The target is an S-adenosylmethionine decarboxylase from a viral metagenome. Its site is a patch of helices and adjoining loops, and the binder is an antibody Fv. Every structure and binding outcome here is computed, not measured.

Target sequence: MSVGKHIILDLYDVNNEILQSINTSTLYIFNDFIDHILKTANIHLLSKNIHFFDFNHENKKIDGAFTALYLLSESHLSIHTWPEKRYIAIDIFTCGNCNVEYIAQRFIDYFEPKNKKLTLLERGKYPK

Starting design: VH: DVQLQESGPSLVKPSQTLSLTCSVTGDSVTSNVWSWIRKFPGNRLEYMGYVNFDGGTEYNPSLKSRISITRDTSKNQYYLDLNSVTTEDTATYYCANQGFDYWGQGTLVTVSA VL: DIVLTQSPATLSVTPGNSVSLSCRASQSVYIFVHWYQQKSHESPRLLIKAADMRASGIPSRFSGSGSGTDFTLSINSVETEDFGMYFCQQVLRPPPTFGGGTKLEIK

In silico complex, binder last:
């Protein structure tokens, strides 16, 4: 019996209007989205840390470039964005009876990617 | 325990600048995103704009370039300036944070000759 | 700008009965609708954020639902203190915009 489920979610060709609207002035909107999906999934948020980058890898000003880590009561959620590539990397690790697929779908709904890769892993199974 | 209080004139003549102050207590003016909203006669609410953590601003396009929102960190206040007012700018003006869970009491400003 | 259409404009109700107030957006705002109560001579009071999350201190008889373009505020067993104006607001697509309001009045 596994301890938890881990989704590795890659979002490609995301809607950059949505992604680039996420910045320090509008962060409360994204925070409300996160709070909503975690509450609906019955997952308790313990703490969060979000860092915005003012410039991309090529030293050009850019909105929507951030890294975020969310500490959950038995797990974590992490988000890393590359608006210049229209790409978002998301890790969702939750307890085994939590609906991790629901959370992944909410990110897909929010960012409207044209393509995605979803890998589901079971964690905490005793090795043979 | 964040509290907001609007202050300024209750009467402004057409073509003048409407200037309002929001005094913030219980939080630093640099620790939040602060906004102005107005309510016209007839219950229509309009979002006017904000000043953010670093003093940057965003304004409702409907107000074009006649709005300015500024702050004074030493007084813990932020301000609304609305230039070239007309009678159509008569409204109750509110200050609020951008999460909209803290509002001032509102101040009625009448624009009249 | 996103237009929010609230209906009905006026809703008459006997205390103890339940009501639903509607807010329709001209285009999708996902879940990002807030609801406010405003009584005479008072500032707006945030009731619901993000469609269905009650703000701090709001009684459980208030609830919200909806996503996309159609949103509902429900008040279960209306109390006499609940009469006043109710506004919806979208916050996803700049500039934030408000609905025209629904007046809740005693029948």
């Amino acid at each position: 019996m596994s301890v938890g489920k881990h989704i590795i979610l890659d979002l490609y060709d995301v809607n950059n209007e949505i992604l680039q609207s996420i910045n320090t002035s509008t962060l409360y909107i994204f925070n409300d989205f996160i709070d909503h999906i975690l509450k609906t999934a019955n997952i308790h948020l313990l703490s969060k840390n979000i860092h915005f980058f003012d410039f991309n890898h090529e030293n050009k000003k850019i909105d929507g470039a951030f890294t975020a880590l969310y500490l959950l009561s038995e797990s974590h959620l992490s988000i890393h964005t590359w608006p210049e590539k229209r790409y978002i990397a998301i890790d969702i690790f939750t307890c085994g009876n939590c609906n991790v697929e629901y959370i992944a779908q909410r990110f897909i709904d929010y960012f409207e990617p044209k393509n995605k890769k979803l890998t589901l892993l079971e964690r905490g199974k005793y090795p043979k | 325990d964040v509290q907001l209080q609007e202050s300024g004139p209750s009467l402004v003549k057409p073509s003048q600048t409407l200037s309002l102050t929001c005094s913030v207590t219980g939080d630093s003016v640099t620790s939040n995103v602060w906004s102005w909203i107005r309510k016209f006669p007839g219950n229509r609410l309009e979002y006017m704009g904000y000043v953010n953590f670093d003093g940057g601003t965003e304004y409702n396009p409907s107000l074009k370039s006649r709005i300015s929102i500024t702050r004074d960190t030493s007084k813990n206040q932020y301000y609304l300036d609305l230039n070239s007012v007309t009678t159509e700018d008569t409204a109750t003006y509110y200050c609020a944070n951008q999460g909209f869970d803290y509002w001032g009491q509102g101040t009625l400003v009448t624009v009249s000759a | 700008d996103i237009v929010l259409t609230q209906s009905p404009a006026t809703l008459s109700v006997t205390p103890g009965n339940s009501v639903s107030l509607s807010c329709r957006a001209s285009q999708s705002v996902y879940i990002f609708v807030h609801w406010y109560q405003q009584k005479s001579h008072e500032s707006p009071r945030l009731l619901i954020k993000a469609a269905d999350m009650r703000a701090s201190g709001i009684p459980s008889r208030f609830s919200g639902s909806g996503s996309g373009t159609d949103f509902t505020l429900s008040i279960n067993s209306v109390e006499t203190e609940d009469f006043g104006m109710y506004f919806c607001q979208q916050v996803l697509r700049p500039p934030p915009t408000f609905g025209g309001g629904t007046k809740l009045e005693i029948k």

Numbering runs sequentially along each chain, not by an antibody scheme. Binder residues are marked VH or VL, and unmarked residues belong to the target. At the start, VH meets Thr24, Ser25 and Tyr28, while VL covers Ile29, Asp32, Phe33, His36 and Tyr110. Each round is made from and compared with the working design, the best so far.

Problem: VL Arg93, in CDR-L3, has no steady contact with the target. What happens on changing VL Arg93 to Lys?

Solution: The variant ranks worse, so Arg stays. No reliable pose emerges, leaving no new contacts to inspect. Both side chains are positive, which suggests that charge alone is not enough here.

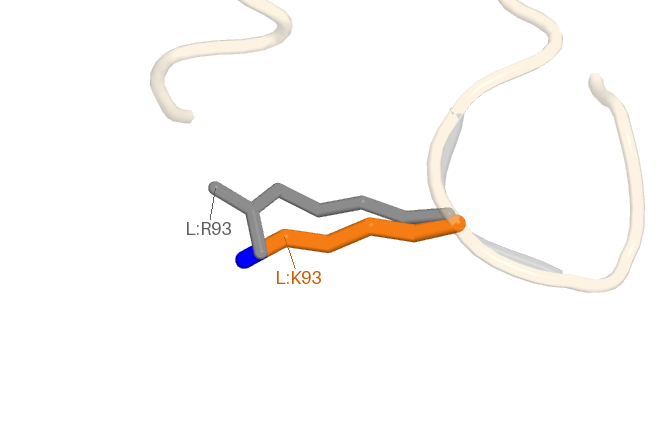
VL Arg93 to Lys, laid onto the earlier pose, with the old side chain gray and the new one orange; target residues, blue in other close-ups, are too distant to draw. Throughout, dashed lines are the polar contacts of just the one model drawn; only those that persist from model to model count as bonds in the text.

Problem: This round changes VH Gly99 to Arg in CDR-H3 and VL Tyr30 to Phe in CDR-L1. The glycine only grazes Tyr28, while the tyrosine lies against Phe33 and Tyr110. How does the pair fare?

Solution: It ranks better and becomes the working design. VH Arg99 rests against Tyr28 and forms a salt bridge with Asp32. VL Phe30 keeps the old partners and adds Arg106 and Asp109, while VH Phe53 eases away from Thr24. Fuller coverage of the helices may explain the gain, but neither change can be credited alone.

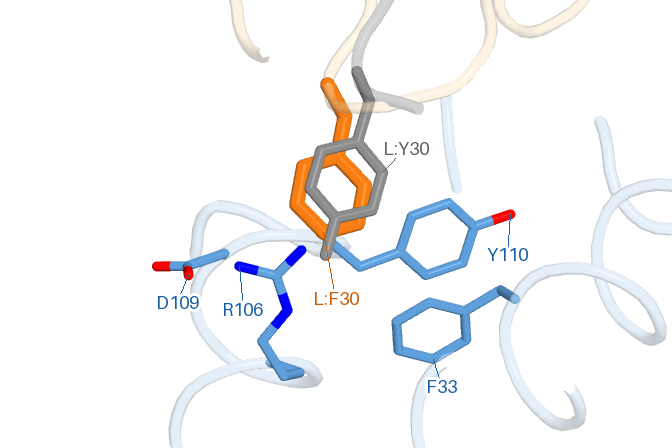
VL Tyr30 to Phe, with target Phe33, Arg106, Asp109 and Tyr110.

Problem: VH Arg99 now touches Tyr28 and pairs with Asp32. What follows from changing VH Arg99 to Pro?

Solution: Proline ranks better and is carried forward. It keeps the Tyr28 contact without the salt bridge, and VL Lys49, a framework residue, settles against Asp32. VH Gln98 loses hydrogen bonds to Tyr28 and the backbone of Ser25. Proline restricts the backbone, so a well-shaped loop may outweigh those losses.

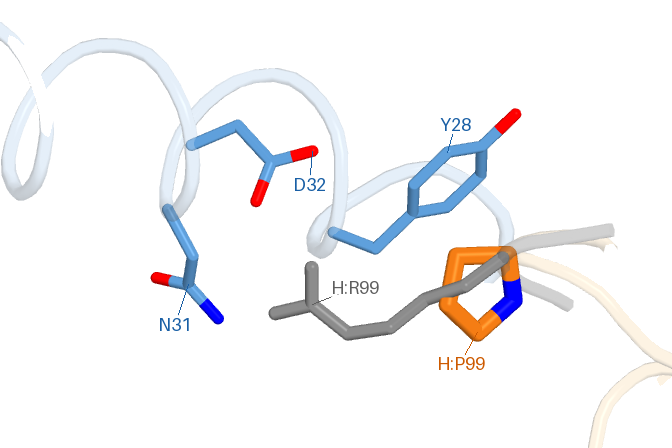
VH Arg99 to Pro, with target Tyr28, Asn31 and Asp32.

Problem: With the proline ring lying against Tyr28, how does changing VH Pro99 to Leu compare?

Solution: It ranks far worse, and Pro remains. The variant cannot be placed on the target with confidence. Leucine is also nonpolar, so proline's advantage probably lies in its shape or backbone constraint.

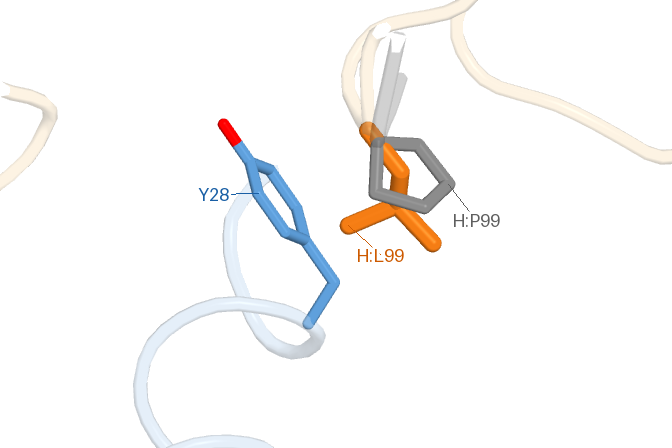
VH Pro99 to Leu, laid onto the earlier pose, with target Tyr28.

Problem: VL Met53, in CDR-L2, leans on His36. What does changing VL Met53 to Ile do?

Solution: The result ranks far worse and is dropped. Isoleucine only brushes Asp32, Asp35 and His36. Being shorter and branched near the backbone, it likely cannot follow the helix surface as flexible methionine does.

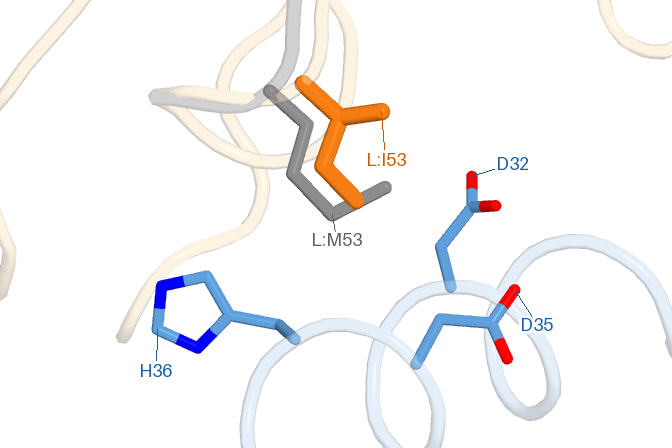
VL Met53 to Ile, with target Asp32, Asp35 and His36.

Problem: In CDR-L1, VL Phe30 contacts Phe33, Arg106, Asp109 and Tyr110, and VL Phe32 contacts Ile29, Phe33 and Tyr110. What comes of changing VL Phe30 to His together with VL Phe32 to Met?

Solution: This pair ranks far worse, so both phenylalanines stay. The pose shifts, and VL His30 meets Ile18, Tyr110 and Glu112, hydrogen bonding to Glu112 and the Tyr110 backbone. VL Met32 keeps Ile29 and Tyr110, but neither new residue holds Phe33. Although other contacts form, VH Asn52 loses its hydrogen bond to Ser25, and His36 loses its packing with VL Ile31 and its hydrogen bond with VL Asp52. The new contacts apparently fail to repay these losses.

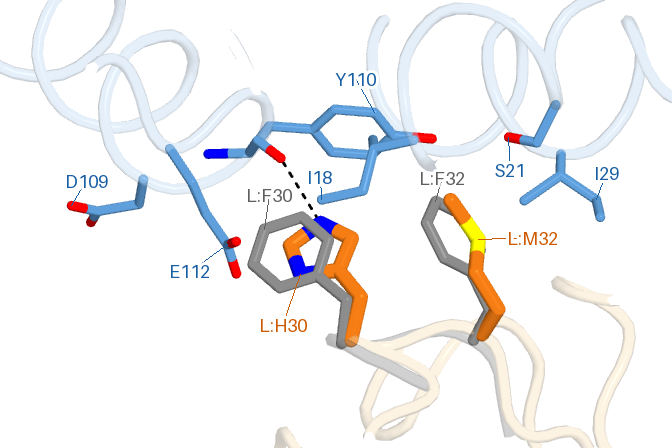
VL Phe30 to His and VL Phe32 to Met, the old binder laid onto the new pose, with target Ile18, Ser21, Ile29, Asp109, Tyr110 and Glu112.

Problem: VH Phe100, in CDR-H3, skims Tyr28, and VL Ala50, in CDR-L2, skims Asp32 and His36. How does the design respond to VH Phe100 to Tyr plus VL Ala50 to Ser?

Solution: It ranks worse, and neither change is kept. Both new residues make the same faint contacts, so the contacts do not explain the result. Each adds a hydroxyl, which can be costly if buried without a partner.

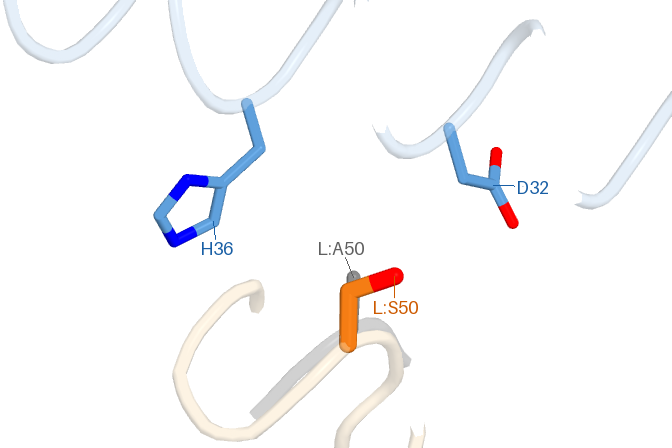
VL Ala50 to Ser, with target Asp32 and His36.

Problem: VH Val33, in CDR-H1, sits against Ser25 in a target loop. What is the effect of VH Val33 to Gln?

Solution: Glutamine ranks far worse, leaving Val in place. The pose becomes uncertain. A longer, polar side chain may fit poorly where compact valine meets the loop.

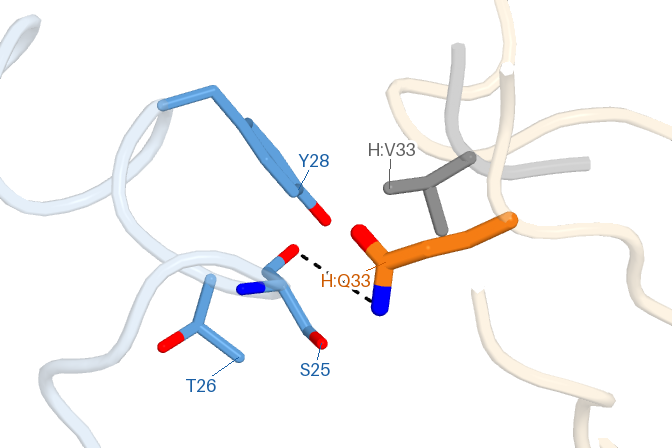
VH Val33 to Gln, with target Ser25, Thr26 and Tyr28.

Problem: VL Ile31, in CDR-L1, presses on His36. Where does a round changing VL Ile31 to Gly rank?

Solution: Far worse than the working design, which keeps Ile. No dependable pose is found. Glycine removes the side chain that met His36 and loosens the backbone, and either effect could matter.

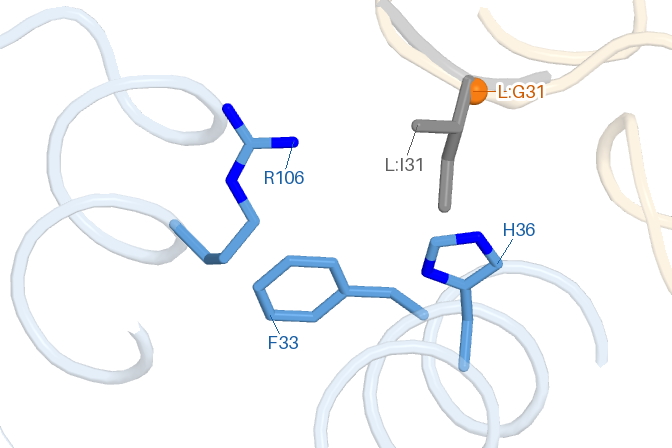
VL Ile31 to Gly, laid onto the earlier pose, with target Phe33, His36 and Arg106.

Problem: VL Met53 still lies against His36. What about changing VL Met53 to Ala?

Solution: Alanine ranks far worse and is discarded. Its placement is too uncertain to yield contacts. Together with the isoleucine result, this suggests that the position needs methionine's reach.

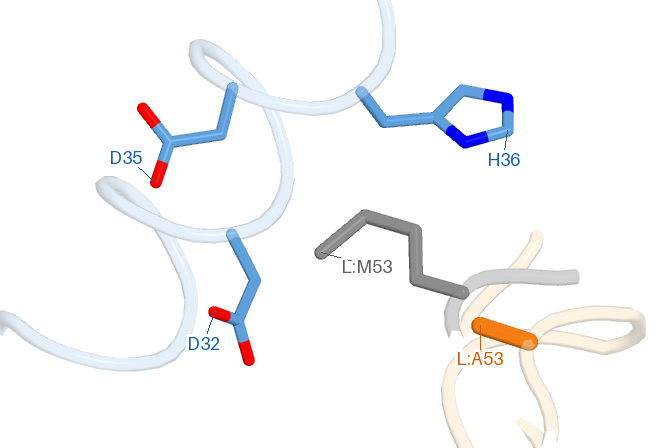
VL Met53 to Ala, with target Asp32, Asp35 and His36.

Problem: VH Phe53, in CDR-H2, now hardly reaches Thr24, while VL Phe32 contacts Ile29, Phe33 and Tyr110. How do VH Phe53 to Ser and VL Phe32 to Ile fare together?

Solution: The pair ranks better, and both join the working design. VH Ser53 has no lasting target contact, and VL Ile32 keeps only Tyr110. Elsewhere, VL Ala50 closes on His36 and VL Met53 on Asp32, while VL Lys49 loses its packing against Asp32. Less bulk may let CDR-L2 seat more closely, though the two changes cannot be separated.

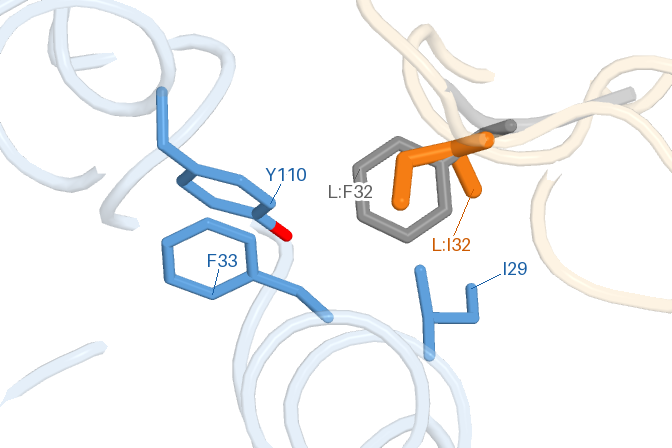
VL Phe32 to Ile, with target Ile29, Phe33 and Tyr110.

Problem: VH Val33 touches Ser25, and VL Phe30 touches Phe33, Arg106, Asp109 and Tyr110. What results from VH Val33 to Ile combined with VL Phe30 to Tyr?

Solution: The combination ranks far worse, so the working design stands. Both positions keep their partners, and VL Tyr30 adds a hydrogen bond to Arg106. However, VL Ala50 loses its packing with His36, as does VL Met53 with Asp32 and Asp35. Extra bulk at either changed position may unseat CDR-L2.

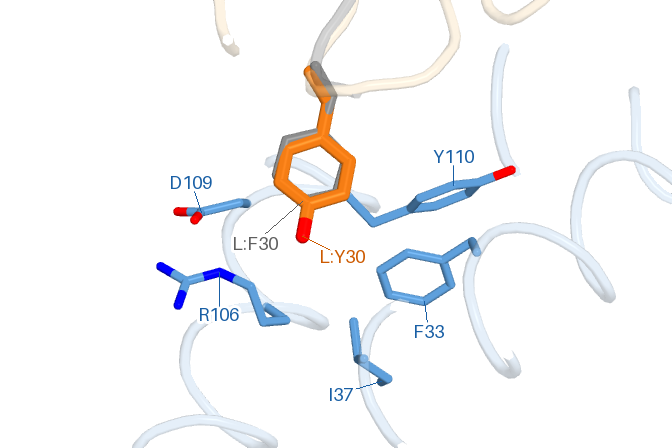
VL Phe30 to Tyr, with target Phe33, Ile37, Arg106, Asp109 and Tyr110.

Problem: VL Val91, in CDR-L3, rests on Ile29. How does VL Val91 to Leu compare?

Solution: Leucine ranks better and is adopted. It still meets Ile29, and VL Asp52 gains packing against His36. The longer nonpolar side chain plausibly fills the space beside hydrophobic Ile29 more snugly.

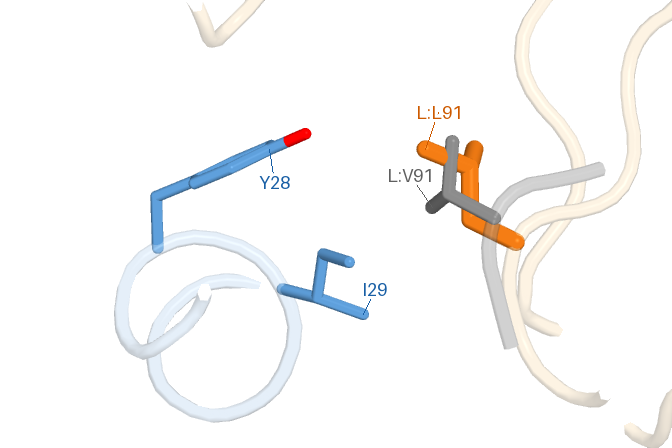
VL Val91 to Leu, with target Tyr28 and Ile29.

Problem: VH Asp101, in CDR-H3, makes no consistent target contact. What does changing VH Asp101 to Ser bring?

Solution: The variant ranks about the same, and Asp is retained. Serine also stays clear of the target, so this charge seems to matter little.

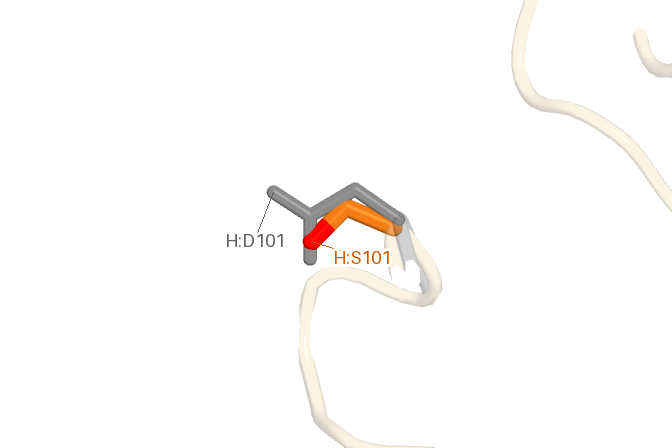
VH Asp101 to Ser, with no target residue near enough to draw.

The best design overall carries VH Phe53 to Ser, VH Gly99 to Pro, VL Tyr30 to Phe, VL Phe32 to Ile and VL Val91 to Leu. It ranks far better than the start, and its interface is predicted with confidence.

Final design: VH: DVQLQESGPSLVKPSQTLSLTCSVTGDSVTSNVWSWIRKFPGNRLEYMGYVNSDGGTEYNPSLKSRISITRDTSKNQYYLDLNSVTTEDTATYYCANQPFDYWGQGTLVTVSA VL: DIVLTQSPATLSVTPGNSVSLSCRASQSVFIIVHWYQQKSHESPRLLIKAADMRASGIPSRFSGSGSGTDFTLSINSVETEDFGMYFCQQLLRPPPTFGGGTKLEIK

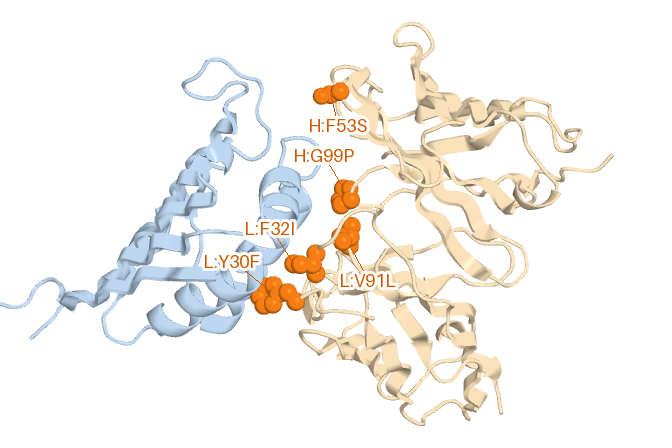
The whole final complex, with the target pale blue, the binder pale orange and side chains that differ from the start as orange spheres.

Against this target, the predictions favor closely fitted, mostly nonpolar side chains along the helices. They place VH Pro99 against Tyr28, VL Leu91 against Ile29, and VL Ile31, small VL Ala50 and long, flexible VL Met53 around His36. Near Tyr110 they favor aromatic VL Phe30 and aliphatic VL Ile32, although each arrived with a second change. VL Leu92 and VL Pro94 extend the packing toward Glu17, Ile18 and Ser21, while compact VH Val33 and aromatic VH Tyr50 cover Ser25.

Polar partners complete the modelled interface. VH Asn52 hydrogen bonds to Ser25, VH Gln98 to Tyr28 and VL Asp52 to His36. Salt bridges join VL Lys49 to Asp32 and VL Arg93 to Glu112.

The predictions argue against shortening VL Met53, stripping VL Ile31 of its side chain, or putting Leu at VH 99, Gln at VH 33 or Lys at VL 93. They also disfavor the tested pairs that put a more polar residue at VL 30 or VL 50. Preserving the fit around His36 appears to count for more than adding a hydrogen bond elsewhere.